# Mutating a helical minibinder against a Halieaceae DUF2505 protein

The starting design was a 64-residue minibinder that rested two helices against a DUF2505 family protein from Halieaceae. All structures and binding outcomes here were predicted by computer, and none came from an experiment.

Target sequence: MTIEYALEHPAERVYALLTDKTFLAERIEAVGEDPPTIKISKKGGKVEIELQRAARRDLPKVAAKLIGSVQNFTMKESWEPDGDGWSGSYLIEFDGVPGHVAADFDLYPTDDGCVYSITHKPRVTVPVIGKTLEKILASQVEDGCDAEIDYLVEALG

Starting binder: MDFFDESESSSEREELVEAQLYRLIRYYRRRLEENPGDERVRYILEELIKGLVLFLIVRHIFGN

The predicted pose of the binder on its target:
């Protein structure tokens, strides 16, 4: 479940973009979402990020009747210095549905750039099929992480 | 059980899980229609529908 990305850019440049409000907003809007609300707090070398996001979907009638047509979700991230790099975690919570996606990550320098290492920990509490859903969510989140890193690499130039 | 073949694409696995979700929802809807007062069945059905929403949200945000 751990994925490592070797990037040909200094860890400091990667960190700067990943903790930059404008970059985060642009990447979120690039996947078709409305503009997010982003709060960033920096204190004592630690960075706390809170993103309020919303997705619009055509849901089956049974789901729309129960949940509504706009899904809000919150992502909270933390970063702190760790050796010559950074480590952190994030949590994505989805309003009104029984699941979340947690992750732990590290960003550390190498001779040729840096490595971003991340482990996703999805949790689904749906009866009967929860473990099956967790496996597919892990795959979906990993695919999404690949795309997010691709966007980052393009932005780094 | 629900074992994924290692050679299956991500898209194929998603389709299998989505189909399984719809089958479960249909099953519990039928049971609830047969006994509308069954609160355990109602709970399971509602949670399965929420699970479908979660699946669709994550696919939209993270997948193609």
């Amino acid at each position: 479940m751990t994925i490592e990305y070797a990037l040909e850019h200094p860890a400091e440049r990667v960190y700067a973009l990943l903790t930059d409000k404008t970059f985060l907003a642009e990447r979120i809007e690039a996947v078709g979402e409305d503009p997010p609300t982003i709060k960033i707090s920096k204190k004592g070398g630690k960075v706390e990020i809170e993103l309020q996001r919303a997705a619009r979907r055509d849901l089956p009638k049974v789901a729309a009747k129960l949940i509504g047509s706009v899904q809000n979700f919150t992502m909270k991230e933390s970063w702190e210095p760790d050796g010559d790099g950074w480590s952190g975690s994030y949590l994505i919570e989805f309003d009104g549905v029984p699941g979340h996606v947690a992750a732990d990550f590290d960003l550390y320098p190498t001779d040729d750039g840096c490595v971003y290492s991340i482990t996703h920990k999805p949790r689904v509490t749906v009866p009967v099929i929860g473990k099956t859903l967790e496996k597919i969510l892990a795959s979906q989140v990993e695919d999404g992480c690949d795309a997010e890193i691709d966007y980052l690499v393009e932005a780094l130039g | 059980m629900d074992f994924f073949d290692e050679s299956e694409s991500s898209s194929e696995r998603e389709e299998l899980v989505e189909a399984q979700l719809y089958r479960l929802i249909r099953y519990y809807r039928r049971r609830l229609e047969e006994n509308p007062g069954d609160e355990r069945v109602r709970y399971i059905l509602e949670e399965l529908i929420k699970g479908l929403v979660l699946f669709l949200i994550v696919r939209h945000i993270f997948g193609n």

Binder helix 2 made most of the contacts. Its Ile49 and Val53 lay against the target's Val62 to Ile67 stretch, while Leu54, Ile57, Val58, Ile61 and Phe62 met a largely hydrophobic surface around target Phe73, Phe94, Leu137 and Val141. Binder helix 1 ran alongside target Ile129, Leu133 and Ile136.

## Step 1: I61F

Binder Ile61, near the end of helix 2, sat against target Phe73. Changing it to phenylalanine produced a large predicted loss. The binder could no longer be placed reliably, so the cause was uncertain, but the ring may have been hard to fit alongside the starting design's other side chains.

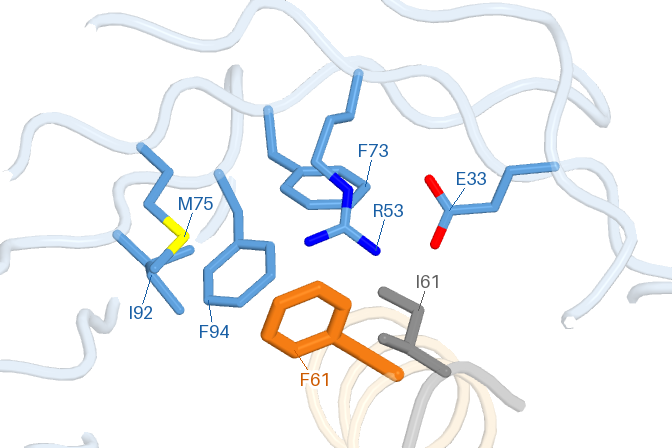
I61F, with the old side chain in gray, the new one in orange, and target residues including Phe73, Met75 and Phe94 in blue. Throughout, dashed lines are the polar contacts of just the one model drawn; the discussion ignores those that don't recur across predictions.

## Step 2: Q20E, I44H, F55L

These mutations spanned both binder helices: Gln20 had touched target Ile129, Ile44 had met Pro127, and Phe55 had covered Leu133 and Ile136. Together they gave a predicted loss. No dependable complex emerged, though a more polar histidine beside the proline might have contributed.

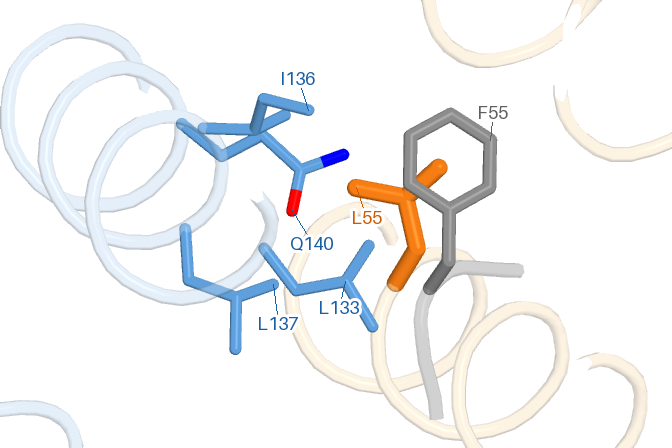
F55L beside target Leu133, Ile136, Leu137 and Gln140.

## Step 3: L56V

Binder Leu56 in helix 2 only grazed target Arg57, Leu59 and Pro60. Valine there caused a large predicted loss, with no clear binding arrangement. Such light contacts did not explain it, but valine's weaker preference for helices may have mattered.

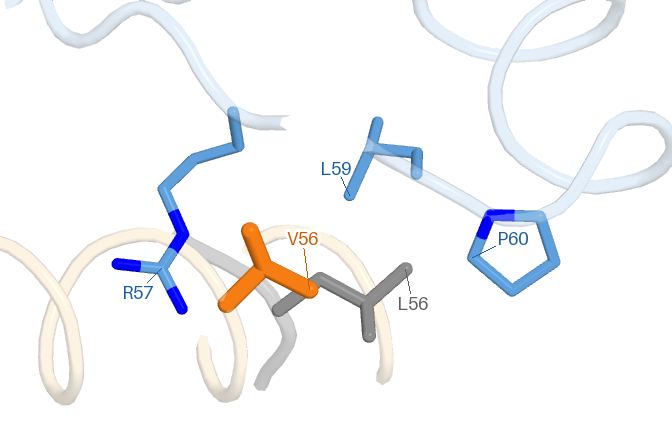
L56V near target Arg57, Leu59 and Pro60.

## Step 4: L21A

In helix 1, binder Leu21 leaned on target Ile129 and Leu133. Trimming it to alanine led to a predicted loss and left the binder's position uncertain. A methyl group probably could not cover those hydrophobic side chains as leucine had.

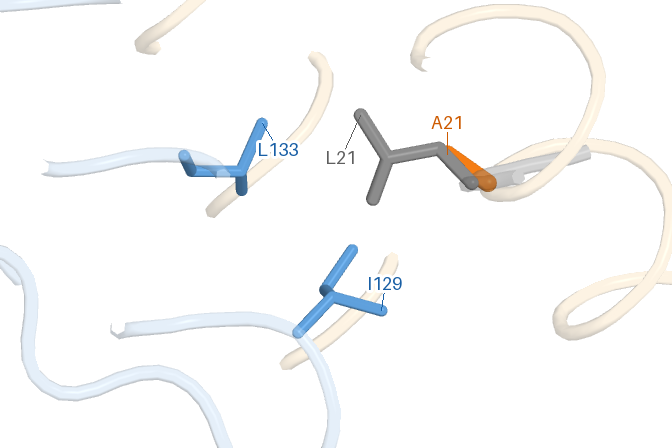
L21A opposite target Ile129 and Leu133.

## Step 5: V53Y, L54M, I61W

Along binder helix 2, Val53 had contacted target Ala63, Ile67 and Val97; Leu54 had reached Phe94, Val97, Val124 and Leu137; and Ile61 had met Phe73. Replacing all three brought a large predicted loss. There was no trustworthy placement, and the two big aromatics may have overcrowded this face.

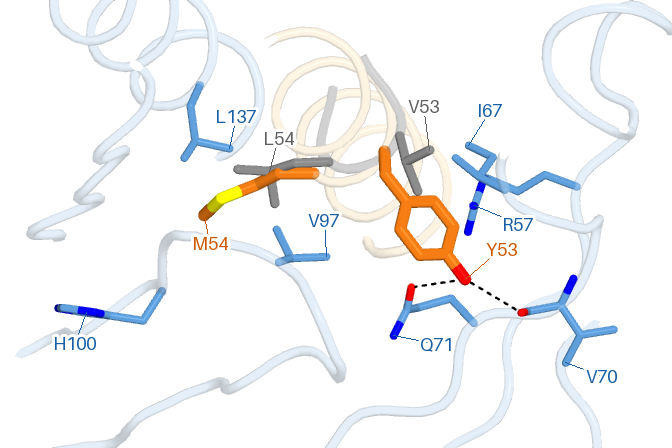
L54M and V53Y among target residues including Ile67, Gln71, Val97 and Leu137.

## Step 6: S10K, F55L, I61F

Binder Ser10 in helix 1 had brushed target Ser139 and Asp143, while Phe55 lay on target Leu133 and Ile136, and Ile61 on Phe73. The predicted loss was large, with no settled complex. I61F alone had done similarly, so it could have accounted for the result.

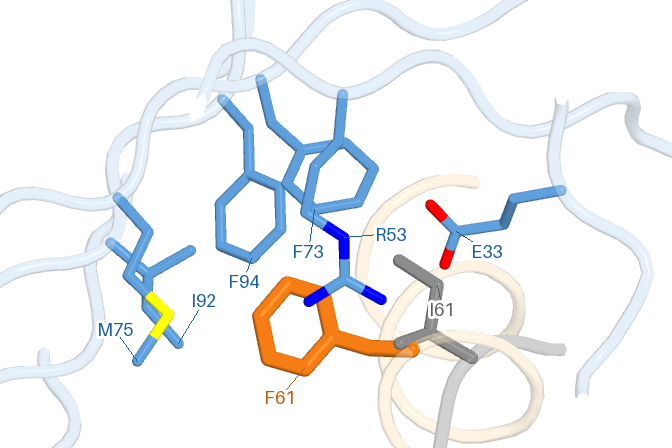
I61F with target Glu33, Arg53, Phe73 and Phe94 nearby.

## Step 7: R13D, L54I, I57V

Binder Arg13 had skimmed target Ile136, Leu54 had sat among Phe94, Val97, Val124 and Leu137, and binder Ile57 had touched target Arg57, Gln71 and Phe94. This set came out as a predicted loss, without reliable new contacts. Reshaping one side chain and shortening another may have loosened the packing around target Phe94.

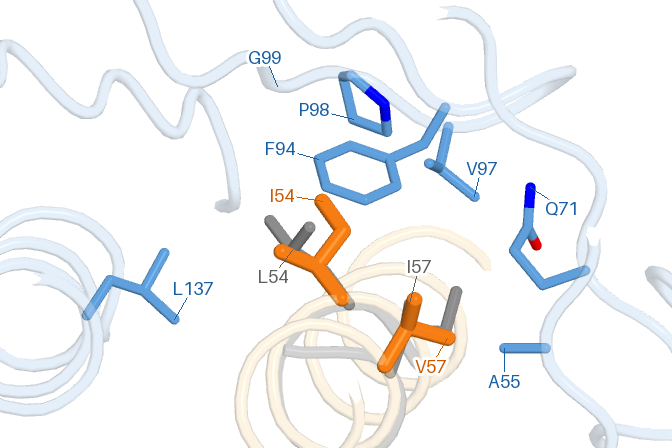
L54I and I57V near target Gln71, Phe94, Val97 and Leu137.

## Step 8: L21I, F55Y, F62L

Binder Leu21 and Phe55 had together covered target Ile129, Leu133 and Ile136. Binder Phe62 had rested on target Ile92, Val141 and Gly144, sharing a backbone hydrogen bond with that glycine. A predicted loss followed the three mutations. The geometry was unclear, but a hydroxyl among hydrophobic residues or the missing ring at 62 could have been costly.

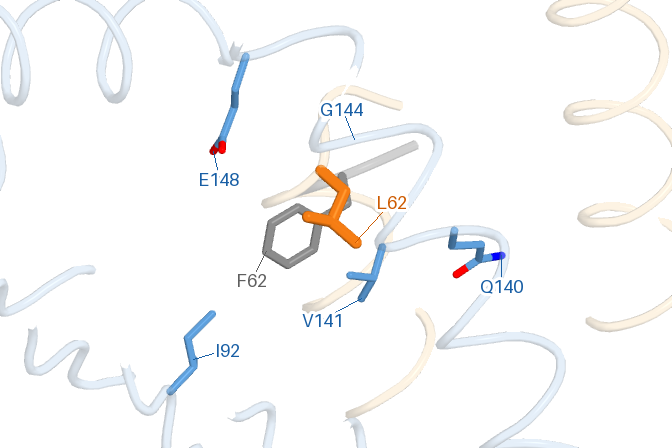
F62L beside target Ile92, Val141 and Gly144.

## Step 9: E46F, V58I, I61V

In binder helix 2, Glu46 had lain against target Leu66, Val58 against Phe94, Leu137 and Gln140, and Ile61 against Phe73. The combination suffered a large predicted loss and found no convincing fit. Extra bulk at 58 was one possible cause, inseparable here from the other changes.

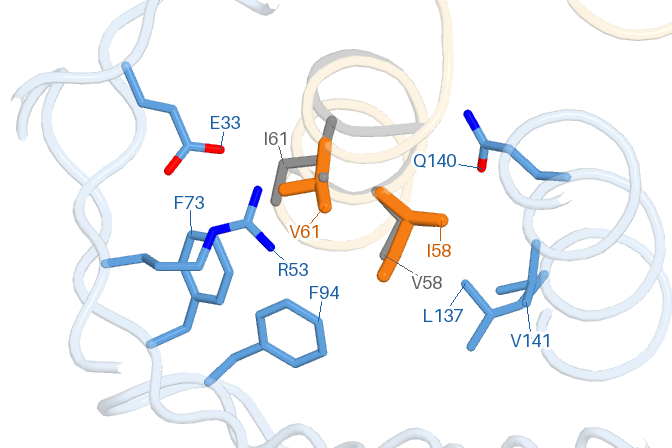
V58I and I61V with target Phe73, Phe94, Leu137 and Gln140.

## Step 10: V53A, I57Q, V58F

Binder Val53 had faced target Ala63, Ile67 and Val97, while binder Ile57 and Val58 both contacted target Phe94. The result was a large predicted loss, and the starting sequence remained the working design. With no reliable model of the complex, lost hydrophobic contact at 57 and crowding at 58 were only plausible explanations.

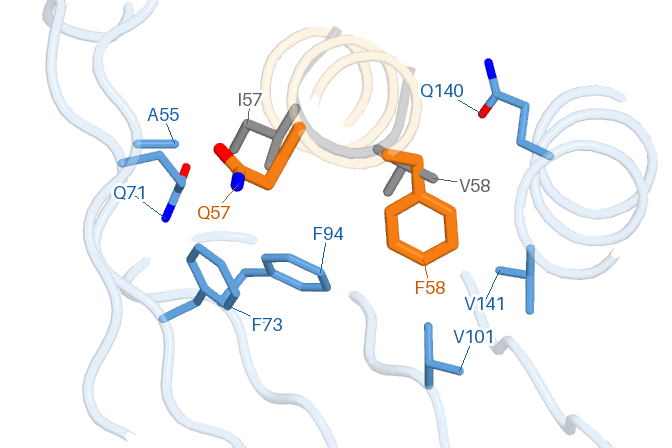
V58F and I57Q near target Gln71, Phe73, Phe94 and Gln140.

## Step 11: V58G

This mutation removed the side chain of binder Val58, which had pressed on target Phe94, Leu137 and Gln140. It gave a predicted gain and was carried into the working design.

Gly58 made only faint contact with target Gln140. Elsewhere, binder His60 picked up target Arg57, and binder Leu54 let go of target Leu137. Glycine usually destabilizes a helix, so the gain suggested that valine had been in the way and that its removal let helix 2 settle differently.

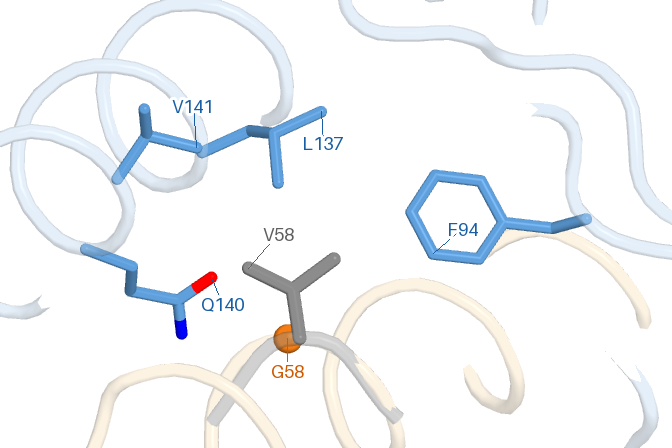
V58G opposite target Phe94, Leu137, Gln140 and Val141.

## Step 12: Y43K, R59K, I61H

Binder Tyr43 had lightly touched target Pro127, and binder Arg59 had grazed target Arg57 and Gln140. Binder Ile61 now lay on target Phe73 and Phe94. Against the new working design, these mutations showed a large predicted loss. The binder's placement was unresolved, but polar histidine may have suited that aromatic patch poorly.

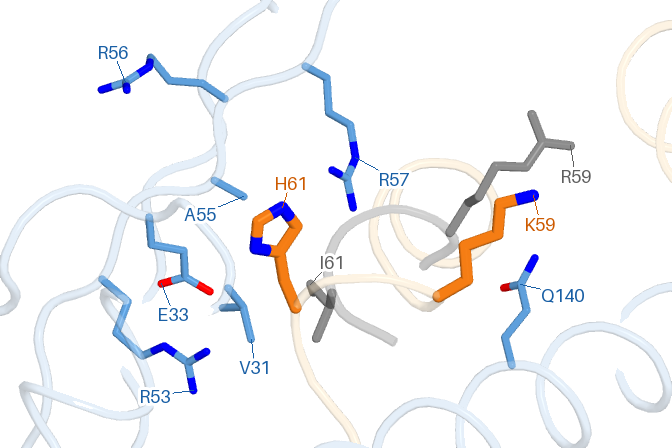
I61H and R59K near target Glu33, Arg53, Arg57 and Gln140.

## Step 13: M1F, Q20F, E47D

Binder Met1 had no lasting target contact, whereas Gln20 met target Ile129 and Glu47 met Pro127. Predicted binding took a large loss, leaving no clear complex. Aspartate is shorter than glutamate and less suited to helices, which may have mattered at 47, though either phenylalanine could also have contributed.

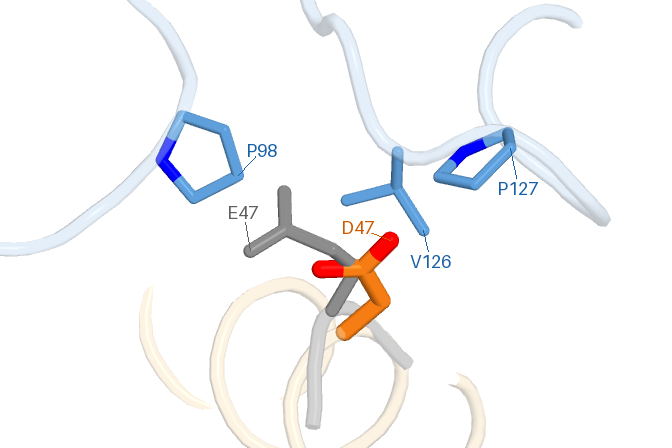
E47D beside target Pro98, Val126 and Pro127.

## Step 14: E47Y

Here binder Glu47, which rested on target Pro127, was changed on its own. Tyrosine brought a large predicted loss. No new contacts could be trusted, but a broad, rigid ring may have fitted badly against the target loops carrying Pro98 and Pro127.

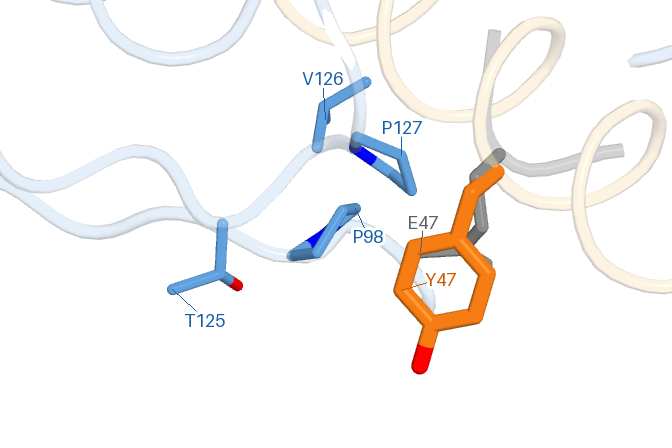
E47Y near target Pro98, Thr125, Val126 and Pro127.

## Step 15: Q20L, L21W, F62Q

Binder Gln20 and Leu21 had shared target Ile129, with Leu21 also reaching Leu133, while binder Phe62 sat on target Gln140 and Val141. This step ended in a large predicted loss and an uncertain binding mode. Tryptophan may have been too big at 21, and glutamine gave up hydrophobic surface at 62.

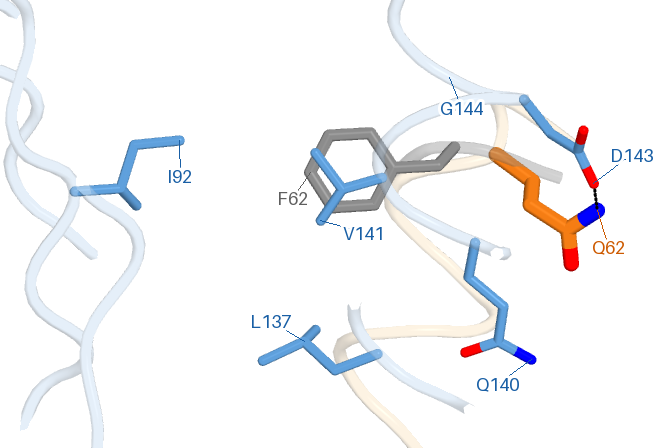
F62Q with target Ile92, Gln140, Val141 and Gly144.

## Step 16: S10K, Q20E, F55I

In the working design, Ser10 had no consistent target partner, Gln20 touched target Ile129, and Phe55 covered target Leu133 and Ile136. The three mutations delivered a predicted gain, and all were kept.

Binder Lys10 formed salt bridges with target Glu142 and Asp143. Ile55 retained phenylalanine's hydrophobic partners and added a backbone hydrogen bond to target Gln140. Binder Glu20 only brushed target Ile129, and binder Leu21 stopped packing against it. Charge pairing and the new hydrogen bond probably outweighed that looser packing, although none of these mutations was tested alone.

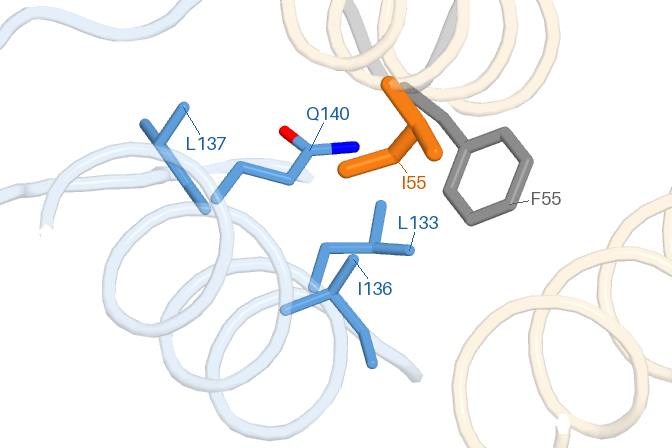
F55I beside target Leu133, Ile136, Leu137 and Gln140.

## Step 17: E47M, L48I, H60A

Binder Glu47 had rested on target Pro127, Leu48 had skimmed Val126, Pro127 and Ile129, and His60 had contacted target Glu33, Ala55 and Arg57. A predicted gain resulted, making this variant the working design.

Met47 reached both target Pro98 and Pro127, Ile48 remained peripheral, and Ala60 kept only target Arg57. Binder Leu21 regained target Ile129, and binder Arg59 no longer sat close to the like-charged target Arg57. Flexible, nonpolar methionine plausibly suited the prolines, and reduced repulsion may have helped, but the gain belonged to the set.

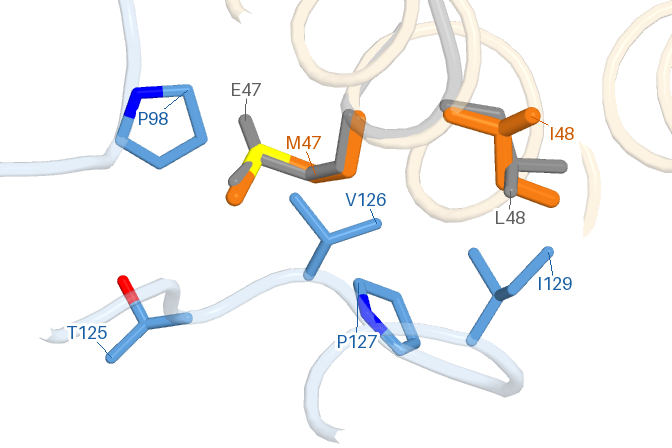
E47M and L48I near target Pro98, Val126, Pro127 and Ile129.

## Step 18: V53A, G58A, I61F

Binder Val53 had touched target Ala63, Ile67 and Val97, Gly58 had just reached Gln140, and Ile61 had met Phe73. Predicted binding was essentially unchanged, and the mutations were not kept.

Ala53 held only target Ile67, Ala58 met Phe94, and Phe61 spread over Glu33, Arg53, Ala55 and Phe73. Binder Phe62 also gained target Phe73, but binder Lys10 lost its salt bridge to Glu142, and binder Glu14 its hydrogen bond to Gln140. These changes may have cancelled out. Unlike in step 1, the ring at 61 was tolerated, perhaps because its binder neighbors were now smaller.

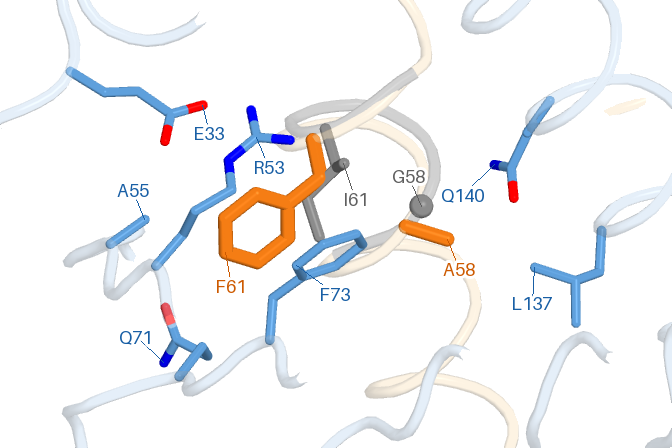
I61F and G58A with target Glu33, Arg53, Phe73 and Gln140.

## Step 19: Y43F, V53I, G58N

Binder Tyr43 and Gly58 had made slight contact with target Pro127 and Gln140, respectively, and Val53 lay against target Ala63, Ile67 and Val97. Mutating them caused a large predicted loss, with no credible placement. Larger residues at 53 and 58, one of them polar, may have kept helix 2 from seating.

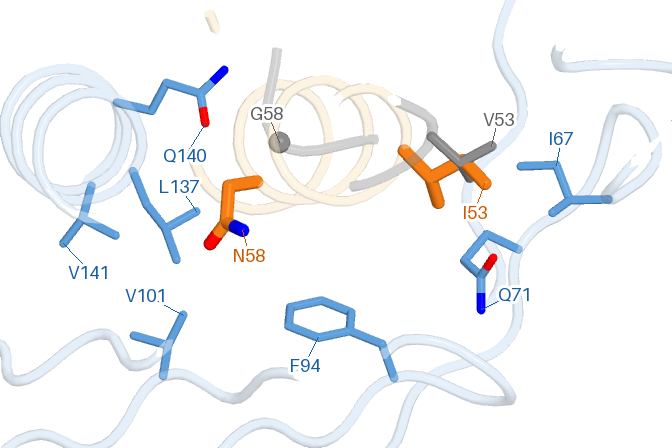
V53I and G58N near target Ile67, Phe94, Leu137 and Gln140.

## The best design and what the predictions favored

The working design from step 17 was the best overall, a large predicted gain over the start. It carried S10K, Q20E, E47M, L48I, F55I, V58G and H60A.

Final binder: MDFFDESESKSEREELVEAELYRLIRYYRRRLEENPGDERVRYILEMIIKGLVLILIGRAIFGN

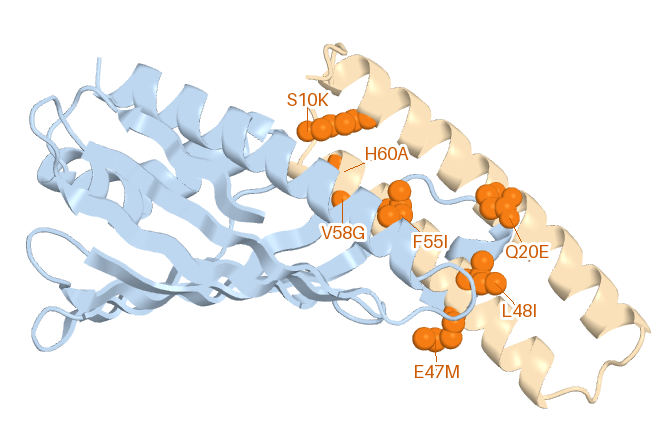
The whole final complex, with the target in pale blue, the binder in pale orange, and side chains that differ from the start as orange spheres.

The predictions favored a hydrophobic, mostly aliphatic face on binder helix 2. Ile49 and Val53 covered the target helix around Ala63, Leu54 and Ile57 met target Phe94, Ile61 met Phe73, and Phe62 lay by Val141 with a backbone hydrogen bond to Gly144. Binder Leu21 and Ile55 shared target Leu133. Within that face, very little side chain was favored at 58: glycine gave the only gain traced to a single mutation, and alanine was tolerated in combination.

At the edges, the favored combinations put lysine at 10 opposite target Glu142 and Asp143, flexible methionine at 47 against Pro98 and Pro127, and alanine at 60.

Single mutations argued against alanine at 21, tyrosine at 47 and valine at 56. Evidence against larger residues at 53 and 58, or against replacing Phe62, came only from combined changes. At 61, the predictions favored keeping isoleucine, with phenylalanine tolerated only in a design whose nearby side chains had been trimmed.